# Shaping a nanobody against a stress-response A/B barrel protein

The target, a stress-response A/B barrel domain-containing protein from flowering plants: MGEFKHLVIVKFKADVVVEEILTGLEKLVAEIDAVKSYEWGQDLESQEMLTQGFTHAILMTFDKKEDYTLFLSHPKHAEFSGTFSTVIEKIVLLDFPATLVKPPPPPPPPPAAEVKAEV

The starting nanobody: QVQLQESGGGLVQAGGSLRLSCAASGRAANAFVHGWFRQAPGTEREFVAAILRIQGSTYYADSVKGRFTISIDKAKNTVYLQMNSLKPEDTAVYYCAATPFLASGEYFQYWGQGTQVTVSS

Predicted starting complex, target first:
């Protein structure tokens, strides 16, 4: 089974210190083992007509849907979500099993360690 | 502790109307999604309607579309279900529910105790 993705696209309210909110989310993710990876970005290049006023994307990756379910039910997630709901103006959410079409190349093997001849 | 409290149920004739209210407090007052569910005796609880608190988007079960309207008064932290053109098939205990996250309706964490709606033919 492929990975499971939690994609959140938001617009924050005008007076929000967005960096503090995103830092809080980074701390939340660090405390919840079920989250495989987390990334976010601010849209800097698109015209507003195409973004429909949304400004940020947040993407979390889970090994499987069951891990996403554990994330949702975690007490710290519930606390953060309550705060998050007060600072955003609008939201789109997509939760989906990923279809990986072009996987990343594997990492290079580590260099072989040189071994000195011992006396 | 009760964080959702329904009111407004009762007995009504077919074709009539009722308005249910759900007062939210505590963490339920800042929920992302508020919803209504219903359960008739001997059946599973079924989804009726939901509203996204942030932007007011609404969603309805097919069986109630065009007859029921969900709304929210954010200042009072109260969710409403206006039920029009009621049918005997709408007879059920109606529960309001809330979740702090948008991911899935199956993860509604807060539930009221329910209010009975009885539609007589």
């Amino acid at each position: 089974m492929g990975e499971f993705k939690h994609l959140v696209i938001v617009k924050f309210k005008a007076d929000v210190v967005v960096e503090e909110i995103l830092t809080g989310l980074e701390k939340l993710v660090a405390e919840i083992d079920a989250v495989k990876s987390y990334e976010w970005g601010q849209d800097l290049e698109s015209q507003e007509m195409l973004t429909q006023g949304f400004t940020h994307a947040i993407l979390m990756t889970f090994d499987k849907k069951e891990d996403y379910t554990l994330f949702l039910s975690h007490p710290k997630h519930a606390e953060f979500s309550g705060t998050f709901s007060t600072v955003i103006e609008k939201i789109v959410l997509l939760d989906f099993p990923a279809t990986l079409v072009k996987p990343p190349p594997p990492p290079p093997p580590p260099p072989a360690a040189e071994v000195k001849a011992e006396v | 502790q009760v964080q959702l409290q329904e009111s407004g149920g009762g007995l009504v004739q077919a074709g009539g109307s009722l308005r249910l209210s759900c007062a939210a407090s505590g963490r339920a007052a800042n929920a992302f999604v508020h919803g209504w569910f219903r359960q008739a005796p001997g059946t599973e609880r079924e989804f009726v309607a939901a509203i996204l608190r942030i932007q007011g988007s609404t969603y309805y079960a097919d069986s109630v579309k065009g007859r029921f309207t969900i709304s929210i008064d954010k200042a009072k932290n109260t969710v409403y279900l206006q039920m029009n053109s009621l049918k005997p098939e709408d007879t059920a205990v109606y529960y309001c529910a809330a979740t702090p996250f948008l991911a899935s309706g199956e993860y509604f964490q807060y539930w009221g105790q329910g209010t009975q709606v009885t539609v007589s033919s």

The site combines a helical stretch of the target, including L72, H77, S81, F84 and S85, with loop residue I88 and a strand carrying E89, K90, I91 and L93. The nanobody initially meets it through N30 and F32 in CDR1, I54 and Q55 in CDR2, and F101, L102, A103 and Y107 in CDR3. Numbering is sequential along each chain and follows no antibody scheme.

All structures and binding effects described here are computed, not measured. Each variant is built from and compared with the reference, the best design so far. Mutations are always in the nanobody.

## Variant 1

Four mutations are combined: L to M at position 52, Q to F at 55, P to A at 100 and A to L at 103. Predicted binding is reduced, and no reliable pose emerges. In the reference, CDR2 residue Q55 lies against target K90 and hydrogen-bonds to the backbone of target I91. Phenylalanine's side chain cannot make that bond, although any of the four changes could be responsible.

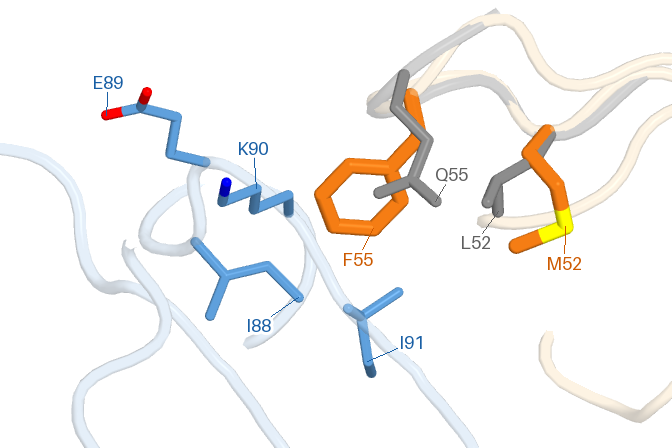
Q to F at 55 and L to M at 52, overlaid on the reference pose near target I88 to I91, with old side chains gray, new ones orange and target residues blue. These views use one predicted model apiece and draw its polar contacts as dashes; some don't hold up in repeat predictions, and the text doesn't count them.

## Variant 2

Changing F to D at position 101 reduces predicted binding. The CDR3 phenylalanine rests on target L72 and H77, whereas the aspartate variant cannot be placed with confidence. Burying a charge against this partly nonpolar surface is probably costly.

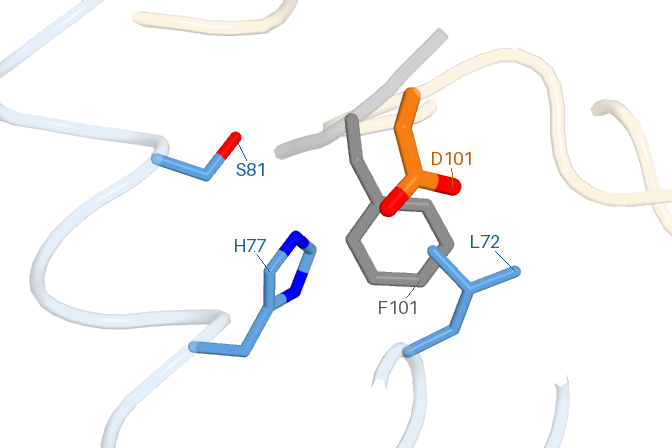
F to D at 101, with target L72, H77 and S81.

## Variant 3

With F to W at position 32, predicted binding is essentially unchanged. Tryptophan keeps this CDR1 position's contacts with target F84, S85 and I88, reaches I91 and hydrogen-bonds to the backbone of S81. Nanobody R53 gains a bond to target S85, while nanobody Y107 loses target T69. Gains and losses may cancel, and the reference stays.

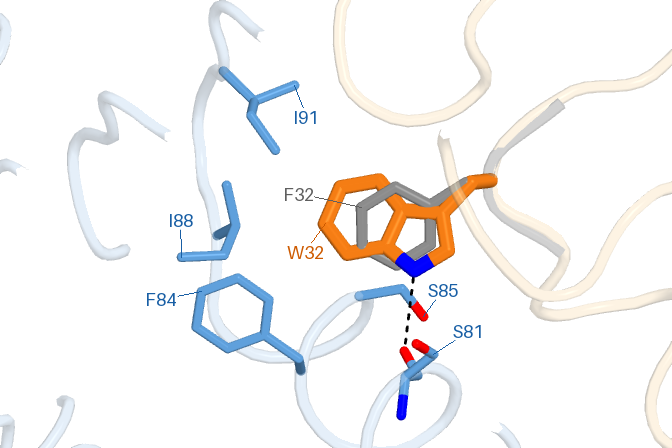
F to W at 32, with target S81, F84, S85, I88 and I91.

## Variant 4

F to I at position 32 also leaves predicted binding about the same. Isoleucine contacts target I91 and L93 in place of S81, F84, S85 and I88. Nanobody F101 moves from target L72 and H77 to S81 and F84, apparently covering for the missing ring. Phenylalanine is retained.

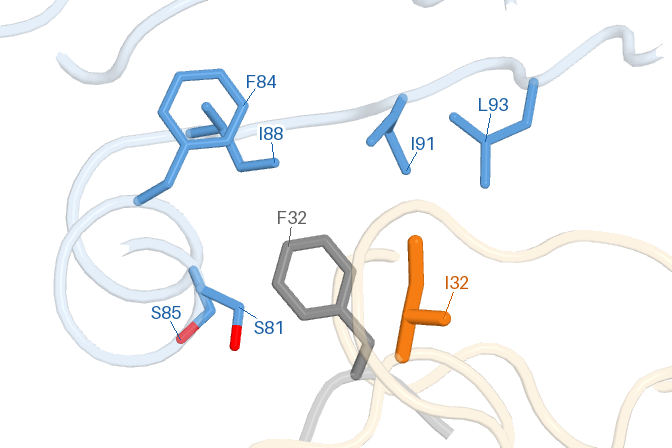
F to I at 32, with target S81, F84, S85, I88, I91 and L93.

## Variant 5

Predicted binding is reduced by F to N at position 101. As with aspartate, no dependable pose replaces the packing on target L72 and H77. Asparagine is neutral, so the common problem is more likely the loss of nonpolar bulk than charge alone.

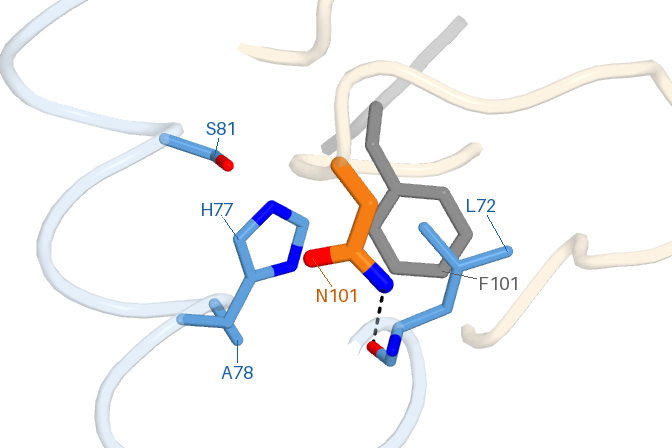
F to N at 101, with target L72, H77, A78 and S81.

## Variant 6

This variant carries F to L at position 32, I to T at 54, P to S at 100 and F to I at 101. Predicted binding is improved, making it the new reference.

Where proline only grazes target S81, serine packs against it and hydrogen-bonds to target S85. Nanobody I101 stays nonpolar and meets target H77 and A78, and T54 preserves the contacts with target I88 and E89. Nanobody L32 rests only on target I91, and the backbone bond from nanobody N30 to target S85 disappears. The new serine bond may help, but no single mutation can be credited.

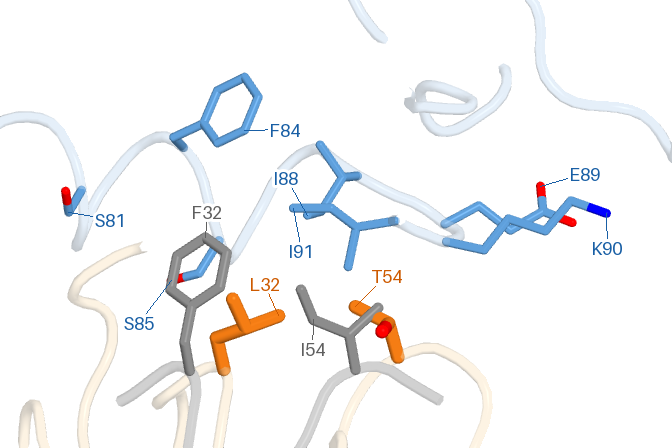
I to T at 54 and F to L at 32, with target S81, F84, S85 and I88 to I91.

## Variant 7

Y to R at position 107 leaves predicted binding practically unchanged and is not kept. Both side chains lie against target L72, suggesting that arginine's hydrocarbon stem can stand in for the ring. Nanobody N30 recovers its bond to target S85 without evident benefit.

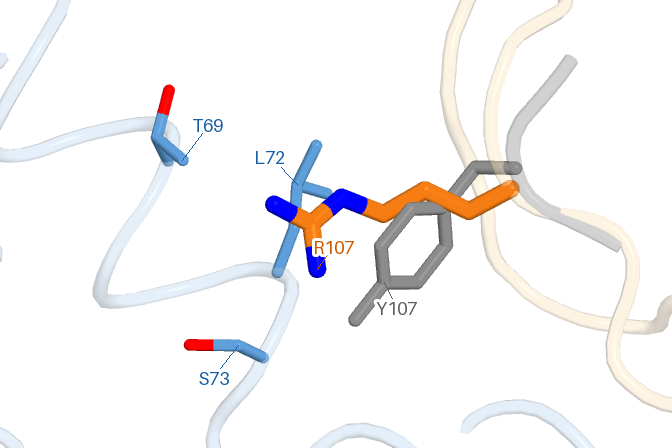
Y to R at 107, with target T69, L72 and S73.

## Variant 8

When L is changed to N at position 102, predicted binding is reduced. The CDR3 leucine sits against target F84 and I91. Asparagine instead touches target L72 and hydrogen-bonds to Y68 and D95. Polar groups already bond well with water, so these new bonds probably fail to repay the lost hydrophobic packing.

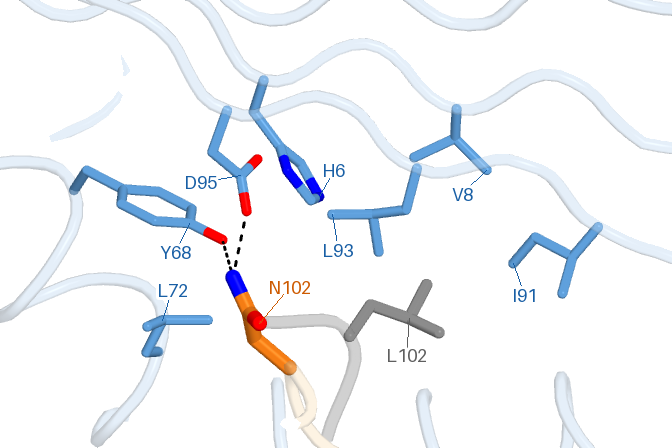
L to N at 102, with target residues including Y68, L72, I91 and D95.

## Variant 9

Returning L to F at position 32 improves predicted binding, and the mutation is carried forward. Leucine reaches only target I91, while the ring spans F84, S85, I88 and I91, plausibly filling the space between helix and strand more completely. The bond from nanobody N30 to target S85 also returns. The gain in variant 6 thus seems to come despite its leucine.

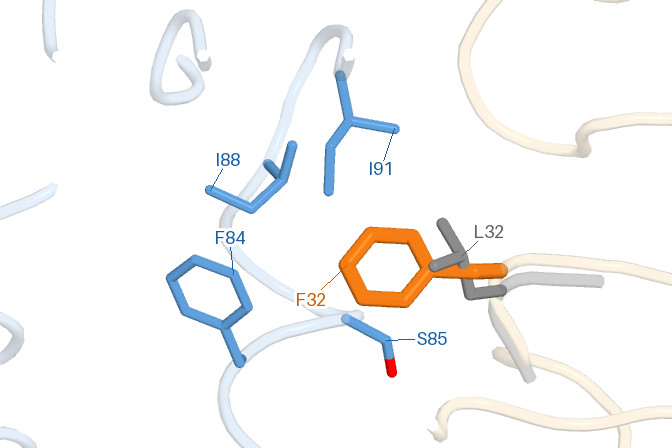
L to F at 32, with target F84, S85, I88 and I91.

## Variant 10

Two CDR3 neighbours change, A to G at position 103 and S to P at 104. Predicted binding is improved, and both enter the reference. Glycine gives up alanine's packing on target L72, while proline trades serine's hydrogen bonds to target D95 for contact with Y68 and L72. Nanobody Q109 also bonds to the backbone of target A78. Flexible glycine beside rigid proline may suit this turn, but their effects are not separated.

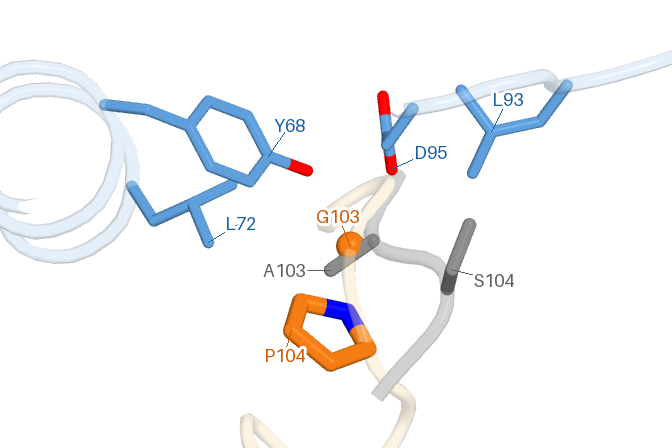
S to P at 104 and A to G at 103, with target Y68, L72, L93 and D95.

## Variant 11

S to N at position 100 sharply reduces predicted binding. Asparagine keeps the contact with target S81 and the bond to S85, and adds G82. Further along CDR3, however, L102 loses target L93, P104 loses target L72 and Q109 loses its bond. The larger side chain may displace the loop, though the contacts only partly explain so large a drop.

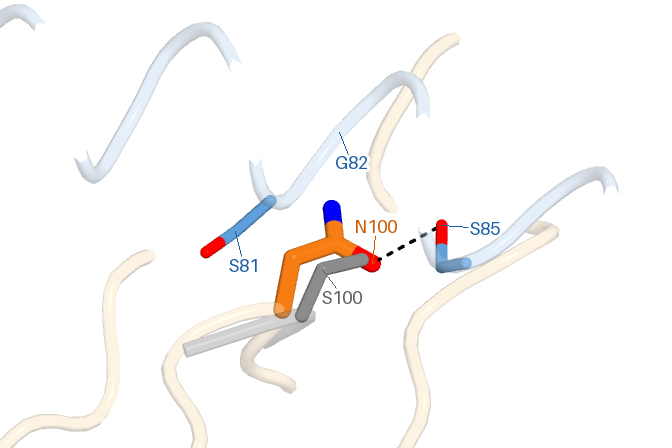
S to N at 100, with target S81, G82 and S85.

## Variant 12

T to I at position 54 is paired with L to F at 102. Predicted binding is greatly reduced, with no trustworthy pose. In the reference, nanobody L102 nestles among target V8, F84, I91 and L93, where a ring may not fit. Isoleucine at 54 is accommodated in the starting design, so crowding at 102 is the likelier cause, though it is not tested alone.

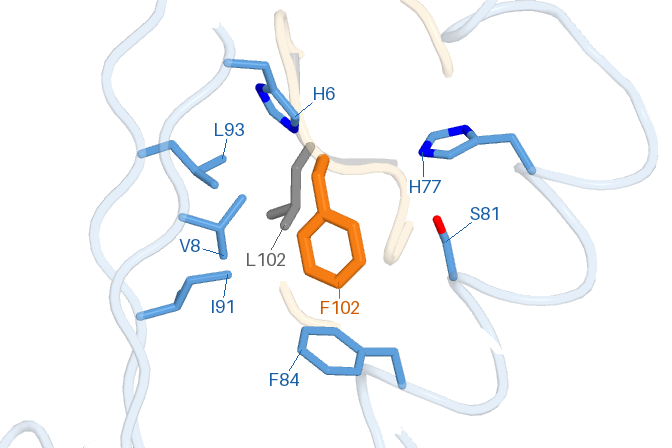
L to F at 102, with target residues including V8, F84, I91 and L93.

## Variant 13

The mutations are N to D at position 30, F to D at 32, L to H at 102 and G to P at 103. Predicted binding is strongly reduced, and the pose is uncertain. Nanobody F32 and L102 both cover target F84 and I91, so polar replacements plausibly undermine the same hydrophobic patch. The added charge at 30 or the stiffer backbone at 103 could also contribute.

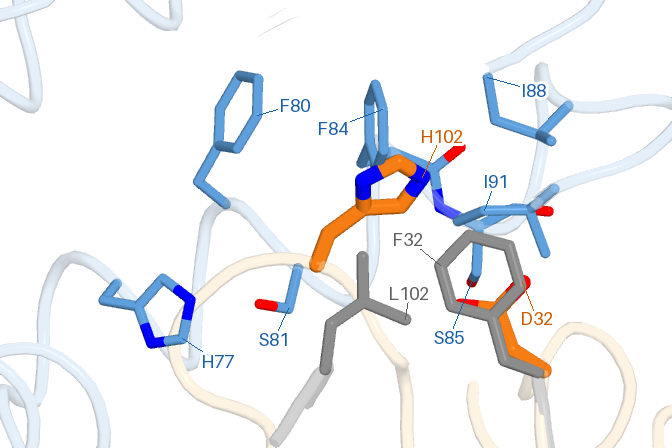
L to H at 102 and F to D at 32, overlaid on the reference pose near target F84, S85, I88 and I91.

## Variant 14

Combining Q to N at position 55, S to Y at 100, I to N at 101 and Y to H at 107 leaves predicted binding much reduced. No convincing complex is obtained. Tyrosine adds bulk beside target S81 and S85, and asparagine removes nonpolar packing on target H77 and A78. Both echo earlier unfavourable mutations, but the blame cannot be apportioned among the four.

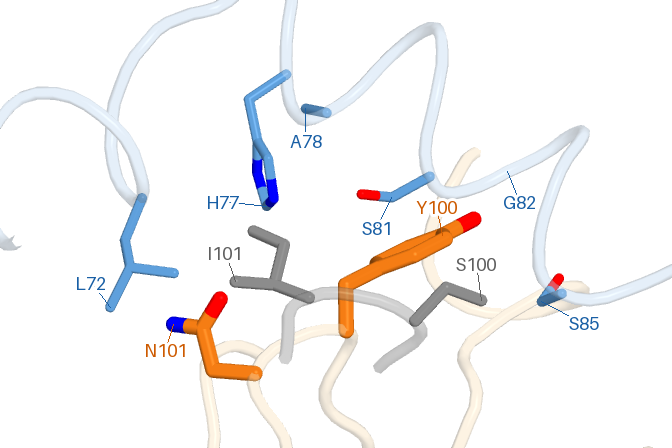
S to Y at 100 and I to N at 101, with target L72, H77, A78, S81, G82 and S85.

## Variant 15

Here the mutations are F to L at position 32, V to I at 33, T to I at 54 and Y to D at 107. Predicted binding is reduced by a wide margin. Nanobody L32 merely brushes the patch the ring covers, consistent with variant 9, and D107 abandons target L72 and S73. Position 33 makes no lasting contact either way. Nanobody I54 extends its reach from target E89 to I88, K90 and I91, but this apparently cannot compensate.

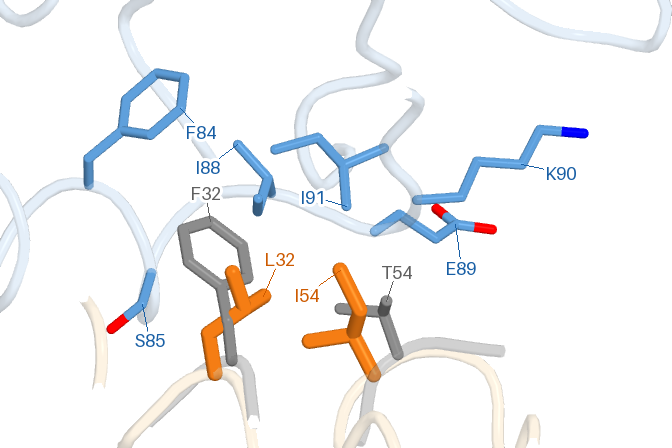
T to I at 54 and F to L at 32, with target F84, S85 and I88 to I91.

## Variant 16

G to R at position 105 improves predicted binding and joins the reference. Neither residue holds a steady contact with the target, and the variant loses nanobody P104's packing on target Y68 and nanobody Q109's bond to target A78. The contacts do not explain the gain.

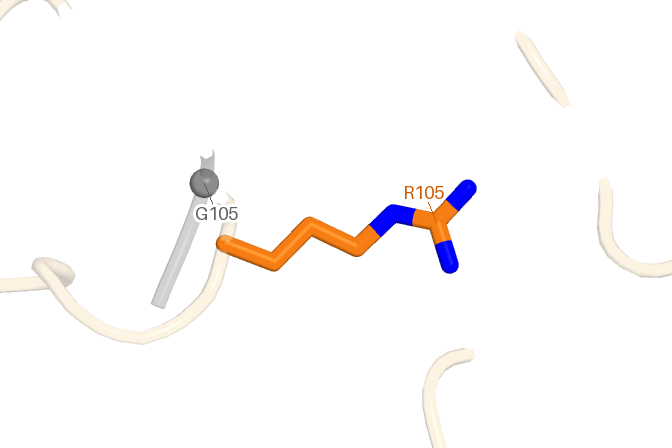
G to R at 105, with no target residue close enough to be drawn.

## Variant 17

F to Y at position 32, L to F at 52, L to S at 102 and P to I at 104 together greatly reduce predicted binding. No pose can be assigned confidently. Serine is probably too small and polar to replace leucine among target V8, F84, I91 and L93. The mutations at 32 and 52 add bulk near target I91, and that at 104 alters the turn over target L72, so the cause remains unresolved.

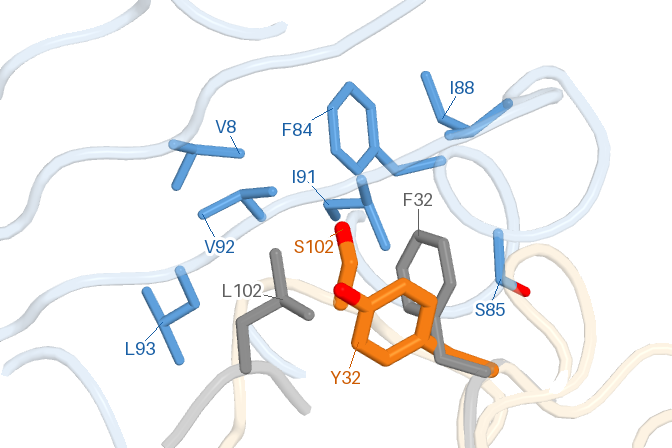
L to S at 102 and F to Y at 32, overlaid on the reference pose near target V8, F84, I88, I91 and L93.

## The resulting design

The best design overall is variant 16: QVQLQESGGGLVQAGGSLRLSCAASGRAANAFVHGWFRQAPGTEREFVAAILRTQGSTYYADSVKGRFTISIDKAKNTVYLQMNSLKPEDTAVYYCAATSILGPREYFQYWGQGTQVTVSS

It differs from the start by I to T at position 54, P to S at 100, F to I at 101, A to G at 103, S to P at 104 and G to R at 105. Its predicted binding is greatly improved, and its interface is modelled with confidence.

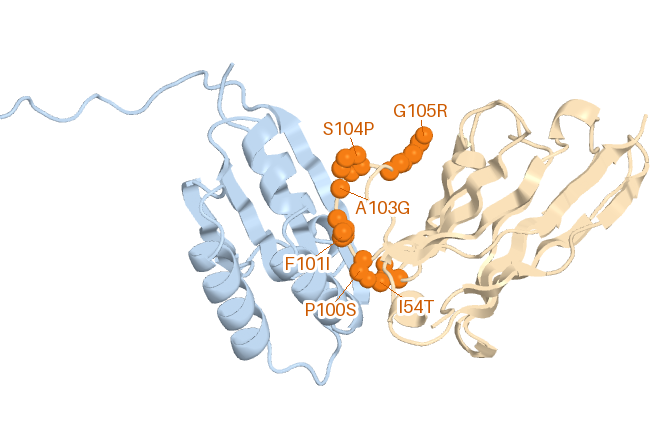
The final complex, with the target pale blue, the nanobody pale orange and side chains that differ from the start as orange spheres.

## What this target wants from a binder

The predictions favour hydrophobic cover of the patch around target F84 and I91. Nanobody position 102 suits leucine, which also reaches target V8 and L93. At position 32, phenylalanine is preferred to leucine, although tryptophan and isoleucine match it in the starting background. Position 101 calls for a nonpolar side chain against target H77.

Around this core, the preferred design has a small serine at 100 bonding to target S85, and it retains N30 and Q55, which bond to target S85 and the I91 backbone. The glycine-proline pair at 103 and 104 is favoured over target L72, where either tyrosine or arginine at 107 can also pack. Arginine is favoured at 105 for reasons that remain unclear.

The predictions argue against small polar residues at 101 and 102, against enlarging serine 100 and, more tentatively, against a ring at 102. Extra hydrogen bonds are not expected to help when they cost hydrophobic packing at the core.